Interviewer: How does a small helical binder fit a site that mixes exposed aromatic rings, charged side chains and open loop backbone? The target is a TNT domain-containing protein from Nocardia.

Target sequence: MGSAVPAEPFFPGSSGSGSAAPNEPCRPGTPDIAPETTTFYDADRQYLGPDPLPEQPPVAPLLPGYQRFGALDADAFVAKYRTDEGWWIYPPDDGFEVLNGEPVRYEEVLSPGERLDRFGYAGGAFLAPQGDSFAERALPPQNLNTPSGTPLSNYHQYCVLESFRVDAGPIAAWFEQPGGGTQYKLESSYLPEAGQALSVTWLLDNGYLVEERPTGTDAP

Starting minibinder: QDSRAKLTPEIRDKAFSTLREEDRQYRRLKALGLGITNFAAVDALVNLNEDDYTEDDLLTIVETSQW

The predicted pose of the binder on its target:
């Protein structure tokens, strides 16, 4: 198996009456680096995210209706969601919605040509279908900051090159956000060859994903 | 720092490892656009200046890598 995917487009699954998304081959591309966030909602608590919120595609179209702290003020938000040691408190059950005491999650195969995205560095294990609103992801506002050397809001779009299995399911309400989008969680039992290295980075290195350049027209 | 975790050597190393991996992926993407597929040579060209990153930057990298 080669170490990288060729630039040639992959055209999954078309038989003359395909769906819109799977009919587009992957288009490997380098995202533009965006200006680092320098204006924050709270300059002393930069983890509360940028202010103003990002105003440019591909991020701005994902933000209509977003309320940074929901109905809470900033101090109540921090009291609820940050530890005394200065870390975010994430939801139980890997963030999957719980129904009748059980996380709602199921095995799903992601197939070539499916488009995914992520707010954050590729060292993590979570992906989403491309275009879900930011509020549906139940992420903290910090994920809208643009670190130095990254695309706007560290937002990345990926295309599946080779099938792999994930745990899939609805995202629990958290961080005062409604949740309800879909998350795909990498699970080591489905990809045992990755071992402890399993991450979006591992998928990129091993030919399962390729990054794509946002077009600015890929609204949900 | 008052509202953030303390930077340990382990967190610092994780942050810079994350940055090096991201830089490597971007360079591979650029190389693909140029028709270059020998990524071993491309990967050897990591060029991070660690002095450009504040303690808060490094904590942010770790926090936004996990989910």
């Amino acid at each position: 198996m080669g170490s990288a995917v060729p630039a040639e487009p992959f055209f999954p699954g078309s038989s003359g009456s395909g769906s819109a998304a799977p009919n587009e081959p992957c288009r490997p591309g380098t995202p533009d680096i965006a200006p680092e966030t320098t204006t924050f909602y709270d300059a002393d608590r930069q983890y509360l995210g940028p202010d103003p919120l990002p105003e440019q595609p591909p991020v701005a179209p994902l933000l209509p209706g977003y309320q940074r702290f929901g109905a809470l003020d900033a101090d109540a938000f921090v009291a609820k969601y940050r530890t005394d040691e200065g870390w975010w408190i994430y939801p139980p059950d890997d963030g999957f919605e719980v129904l009748n005491g059980e996380p709602v999650r199921y095995e799903e195969v992601l197939s070539p040509g499916e488009r995914l995205d992520r707010f954050g560095y590729a060292g993590g294990a979570f992906l989403a279908p491309q275009g879900d609103s930011f509020a549906e992801r139940a992420l903290p506002p910090q994920n809208l900051n643009t670190p130095s050397g990254t695309p706007l809001s560290n937002y990345h779009q990926y295309c599946v090159l080779e099938s792999f299995r994930v745990d899939a399911g609805p995202i629990a309400a958290w961080f005062e956000q409604p949740g309800g989008g879909t998350q795909y969680k990498l699970e080591s039992s489905y990809l045992p060859e990755a071992g402890q290295a399993l991450s979006v980075t591992w998928l990129l290195d091993n030919g399962y994903l390729v990054e794509e350049r946002p077009t600015g027209t890929d609204a949900p | 720092q008052d509202s953030r975790a303390k930077l340990t050597p382990e967190i610092r190393d994780k942050a810079f490892s994350t940055l090096r991996e991201e830089d490597r992926q971007y360079r591979r993407l650029k190389a693909l656009g140029l028709g270059i597929t020998n990524f071993a040579a491309v990967d050897a060209l990591v060029n991070l200046n660690e002095d450009d990153y504040t303690e808060d930057d490094l904590l942010t990298i770790v926090e936004t890598s996990q989910w």

Designer: It has to cover nonpolar surface while giving buried polar groups partners. Every structure and binding change here is a computational prediction, not an observation.

Interviewer: Take W67F, at the binder's C-terminus.

Designer: It is computed to be unfavorable. Trp67 lies against target Tyr90, Asp94, Gly95 and Phe126. Phenylalanine yields no reliable pose, perhaps because its smaller ring covers too little.

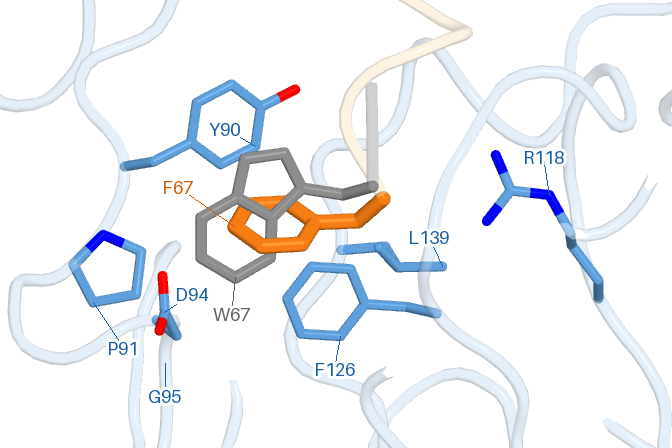
W67F, with the old side chain gray, the new one orange, and target residues including Tyr90 and Phe126 blue. Dashes in these pictures mark polar contacts in a single prediction; the text follows the consensus of the predictions, so the two can differ.

Interviewer: And E63W, in helix 3?

Designer: The calculation disfavors it. Glu63 forms a salt bridge with target Arg82, hydrogen-bonds to Gln142 and touches Trp87. Tryptophan trades charge for bulk, and the binder's placement becomes uncertain.

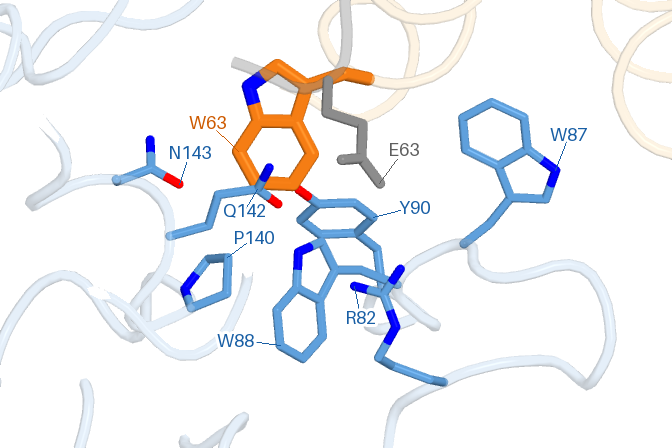
E63W beside target Arg82, Trp87 and Gln142.

Interviewer: What about G33E, in helix 1?

Designer: The modelled interface improves greatly, making this variant the baseline. Glycine has no lasting contact, whereas glutamate reaches target Gly29 and hydrogen-bonds to Thr30's backbone and side chain, plausibly securing that loop.

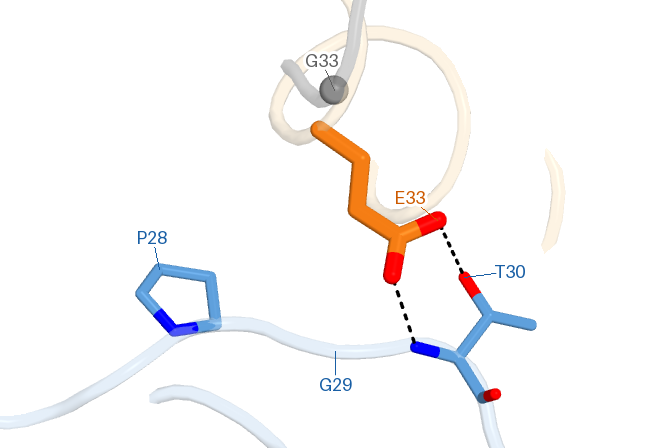
G33E with target Pro28, Gly29 and Thr30.

Interviewer: Q25S, in the same helix?

Designer: It comes out far behind in the prediction. Gln25 rests on target Leu204, while serine only grazes Thr201 and Asp205, apparently too short to fill the gap.

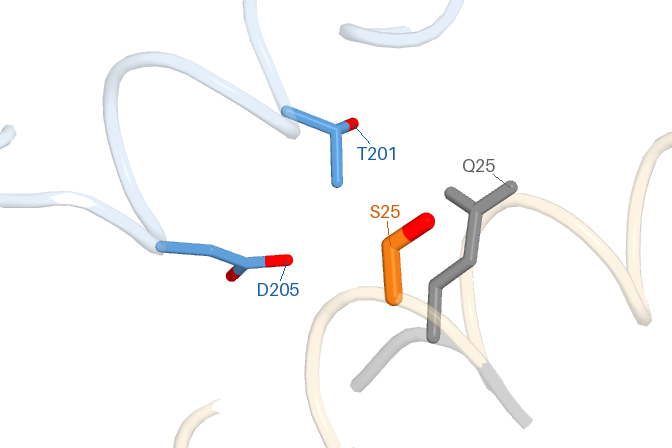
Q25S near target Thr201 and Asp205, with the old binder overlaid on the new pose.

Interviewer: How does W67Y fare?

Designer: It is far inferior by the score, with no dependable pose. In the baseline, Trp67 also touches target Pro91, and its backbone hydrogen-bonds to Arg118 and Phe126. A phenol probably cannot replace the broader indole.

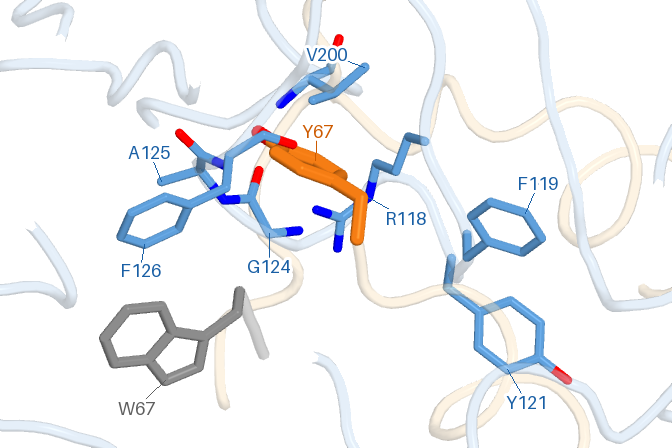
W67Y overlaid on the earlier pose, near target Arg118, Tyr121 and Phe126.

Interviewer: And L29Y, in helix 1?

Designer: The modelled interface deteriorates sharply. Leu29 nestles among target Pro28, Gly29, Thr30 and Glu211. Tyrosine touches Val210 and hydrogen-bonds to Glu211's backbone but leaves the loop, where binder Glu33 also loses its packing.

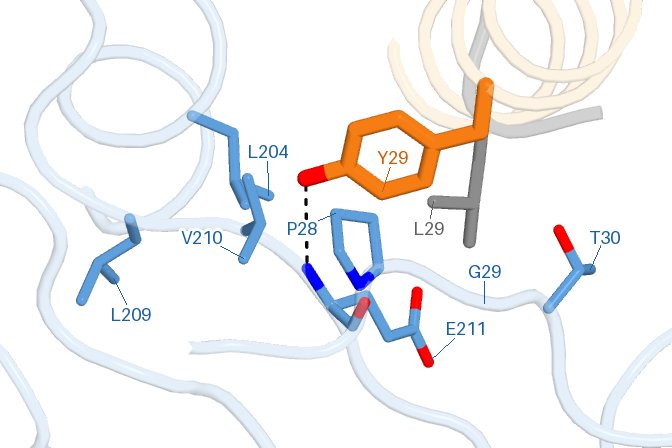
L29Y among target Thr30, Val210 and Glu211.

Interviewer: What does W67F do on this baseline?

Designer: It is strongly disfavored by the calculation. Again no trustworthy pose emerges, suggesting that Glu33 cannot compensate for losing the indole's packing.

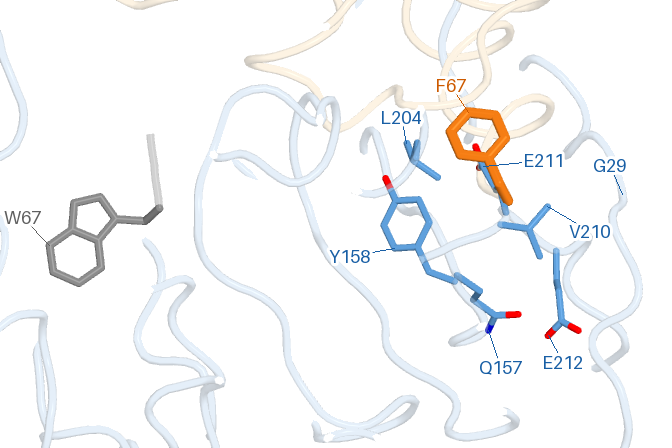
W67F overlaid on the earlier pose, near target Leu204, Val210 and Glu211.

Interviewer: R4M and L29F together?

Designer: The pair is computed to be very unfavorable. Arg4, in the binder's N-terminal loop, touches target Tyr47 near the like-charged Arg82, while Leu29 meets the target's Thr30 loop. The variant cannot be placed reliably, and neither swap can be blamed alone.

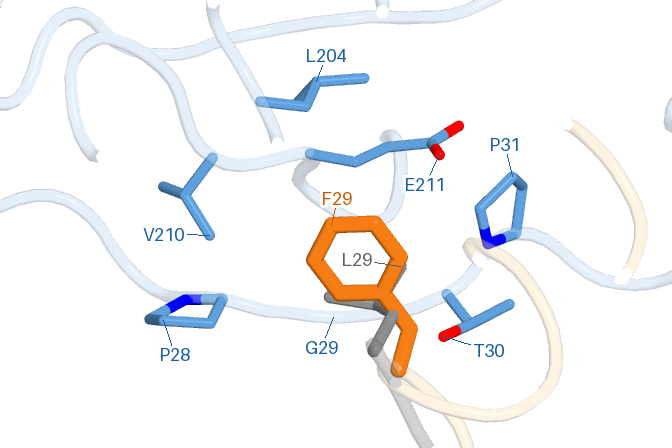
L29F with target Pro28, Thr30 and Glu211.

Interviewer: And L29R with E63F?

Designer: This variant falls far behind in the prediction. Arg29 keeps only target Glu211. Phe63 still touches target Trp87 and Gln142 but lacks glutamate's polar bonds. The binder shifts, losing its Ala5 backbone hydrogen bond to target Glu85.

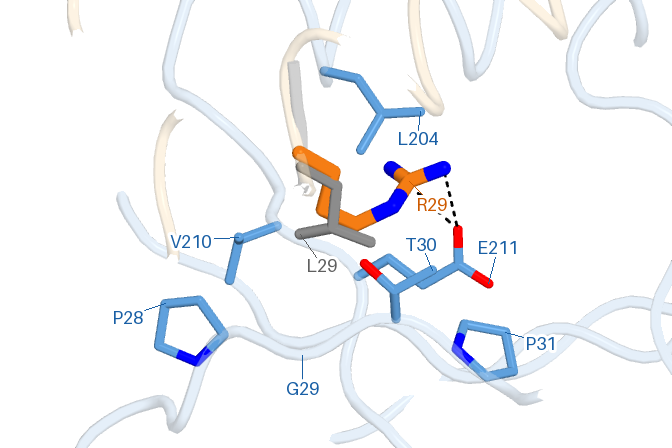
L29R near target Gly29, Thr30 and Glu211.

Interviewer: I61W, in helix 3?

Designer: The calculation heavily disfavors it. Ile61 leans on target Tyr121. Tryptophan leaves the pose unresolved, possibly because it fits poorly against that ring.

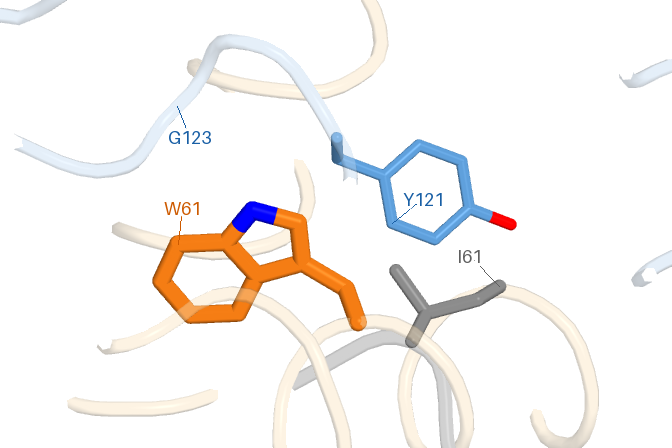
I61W beside target Tyr121 and Gly123.

Interviewer: S3K, in the N-terminal loop?

Designer: It is superior by the score and joins the baseline. Serine hydrogen-bonds to the backbone of target Asp84, whereas lysine merely brushes Asp84 and Gly86. Positive charge may suit this acidic loop, but the contacts alone don't explain the gain.

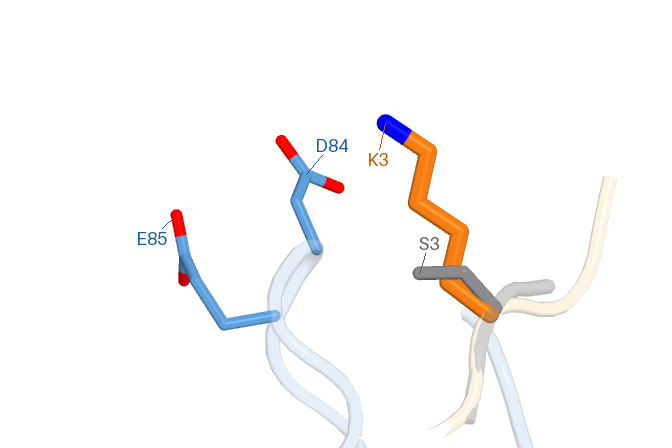
S3K with target Asp84 and Glu85.

Interviewer: What about E21D with Y26R, both in helix 1?

Designer: They come out ahead in the prediction, and both are kept. Glu21 sits near the like-charged target Asp205, while the shorter aspartate rests on Thr201. Arg26 gives up tyrosine's contact with target Thr30, and binder Arg4 leaves target Tyr47 and Arg82. Reduced repulsion may help, though neither swap is isolated.

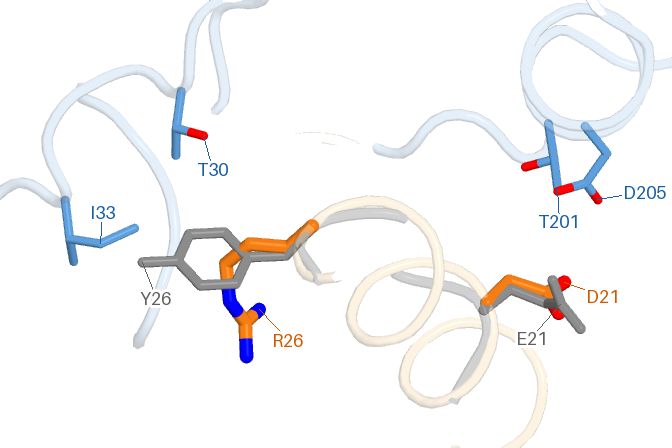
E21D and Y26R with target Thr30, Ile33, Thr201 and Asp205.

Interviewer: L48V, in a binder loop?

Designer: It is computed to be favorable and is carried forward. Neither residue steadily touches the target, and binder Glu63 loses a hydrogen bond to target Trp88, so the contacts offer no explanation.

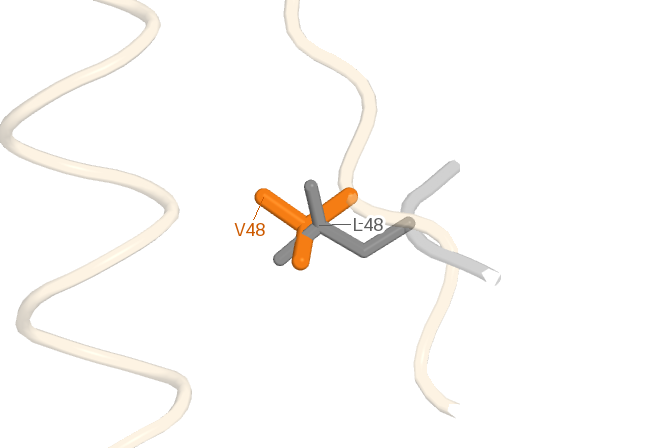
L48V, with no target residue close enough to draw.

Interviewer: How do L29R and E63F fare on this baseline?

Designer: The modelled interface deteriorates greatly. That is despite Arg29 now hydrogen-bonding to target Gly29 and Thr30 and forming a salt bridge with Glu211. It loses target Pro28, however, and Phe63 forfeits the polar bonds to target Arg82 and Gln142.

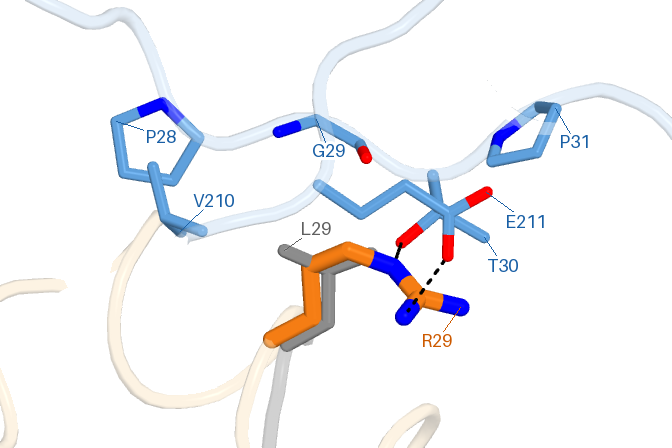
L29R among target Pro28, Gly29, Thr30 and Glu211.

Interviewer: L32F, in helix 1?

Designer: It is about level by the score, so leucine stays. Leu32 skims target Pro28 and Val210. Phenylalanine sits more fully on Pro28, without evident benefit.

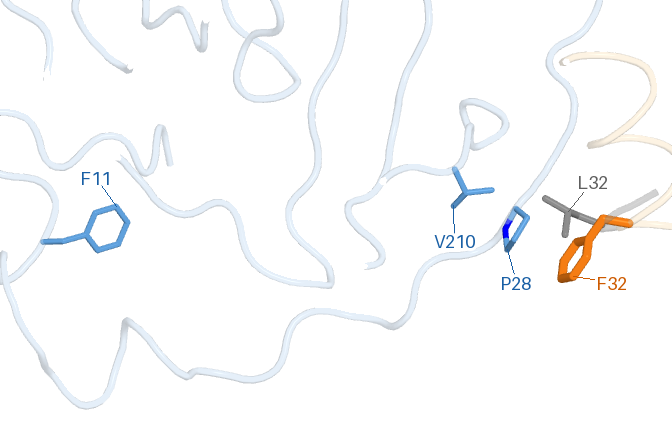
L32F near target Phe11, Pro28 and Val210.

Interviewer: And I61R?

Designer: It is inferior by the score. Arginine keeps the contact with target Tyr121 and adds a hydrogen bond to it, but binder Glu22 loses its bond to the backbone of target Ala122. Despite gains elsewhere, compact nonpolar isoleucine seems to fit better.

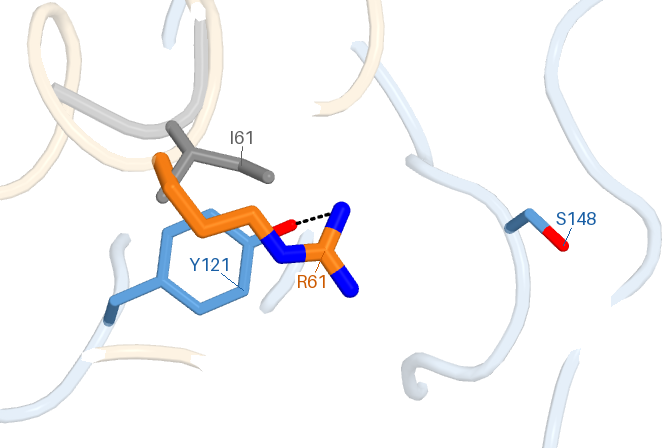
I61R beside target Tyr121 and Ser148.

Interviewer: What about E63M?

Designer: The prediction is essentially unchanged, and glutamate stays. Methionine retains the packing against target Trp87 and Gln142 without the salt bridge or hydrogen bond, suggesting that a flexible fit matters more here than charge.

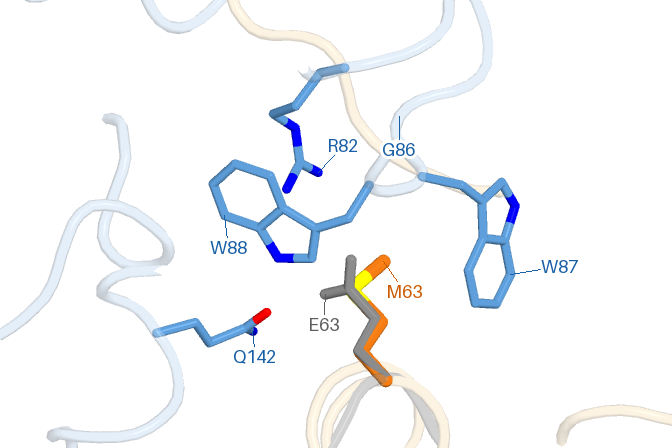
E63M with target Arg82, Trp87 and Gln142.

Interviewer: R28Q, in helix 1?

Designer: It comes out behind in the prediction. Arg28 pairs with target Asp205, whereas neutral glutamine finds no stable partner, so the lost salt bridge is the likely cost.

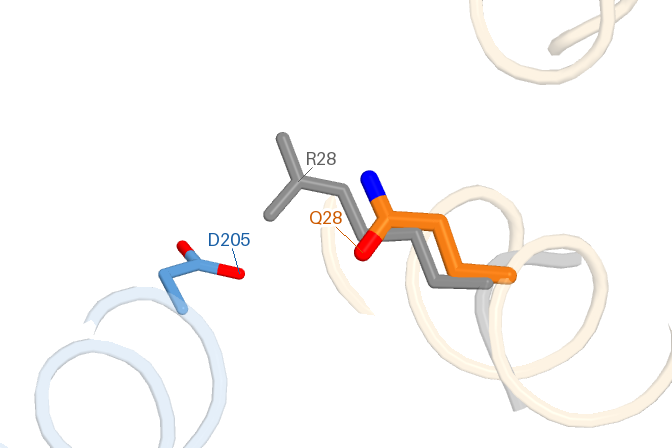
R28Q beside target Asp205.

Interviewer: Which design ranks highest overall?

Designer: The one carrying G33E, S3K, E21D, Y26R and L48V. It is far ahead of the start in the prediction, with a confidently modelled interface.

Its sequence: QDKRAKLTPEIRDKAFSTLRDEDRQRRRLKALELGITNFAAVDALVNVNEDDYTEDDLLTIVETSQW

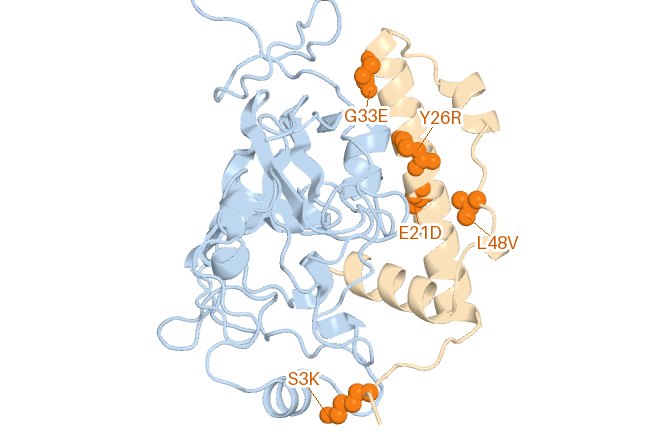
The final complex, with the target pale blue, the binder pale orange, and side chains that differ from the start as orange spheres.

Interviewer: So what does this target want from a binder?

Designer: At the binder's C-terminal end, the predictions favor tryptophan at 67 against target Tyr90 and Phe126, isoleucine at 61 against target Tyr121, and flexible glutamate or methionine at 63 beside target Trp87. Binder Thr64 and Ser65 add backbone hydrogen bonds to target Tyr121 and Gly124, though no swap tests them.

Along helix 1, they favor Leu29 and a hydrogen-bonding Glu33 at the target's Thr30 loop, Gln25 long enough to reach target Leu204, and a positive Arg28 facing target Asp205. Binder Lys3, Val48 and the Asp21 and Arg26 pair are also preferred, for less certain reasons.

They disfavor smaller rings at 67, tryptophan at 61 or 63, arginine at 61, serine at 25 and glutamine at 28. Every variant replacing Leu29 also falls far behind, although only tyrosine is tested alone. Extra polar bonds do not ensure better predicted binding when existing contacts are lost.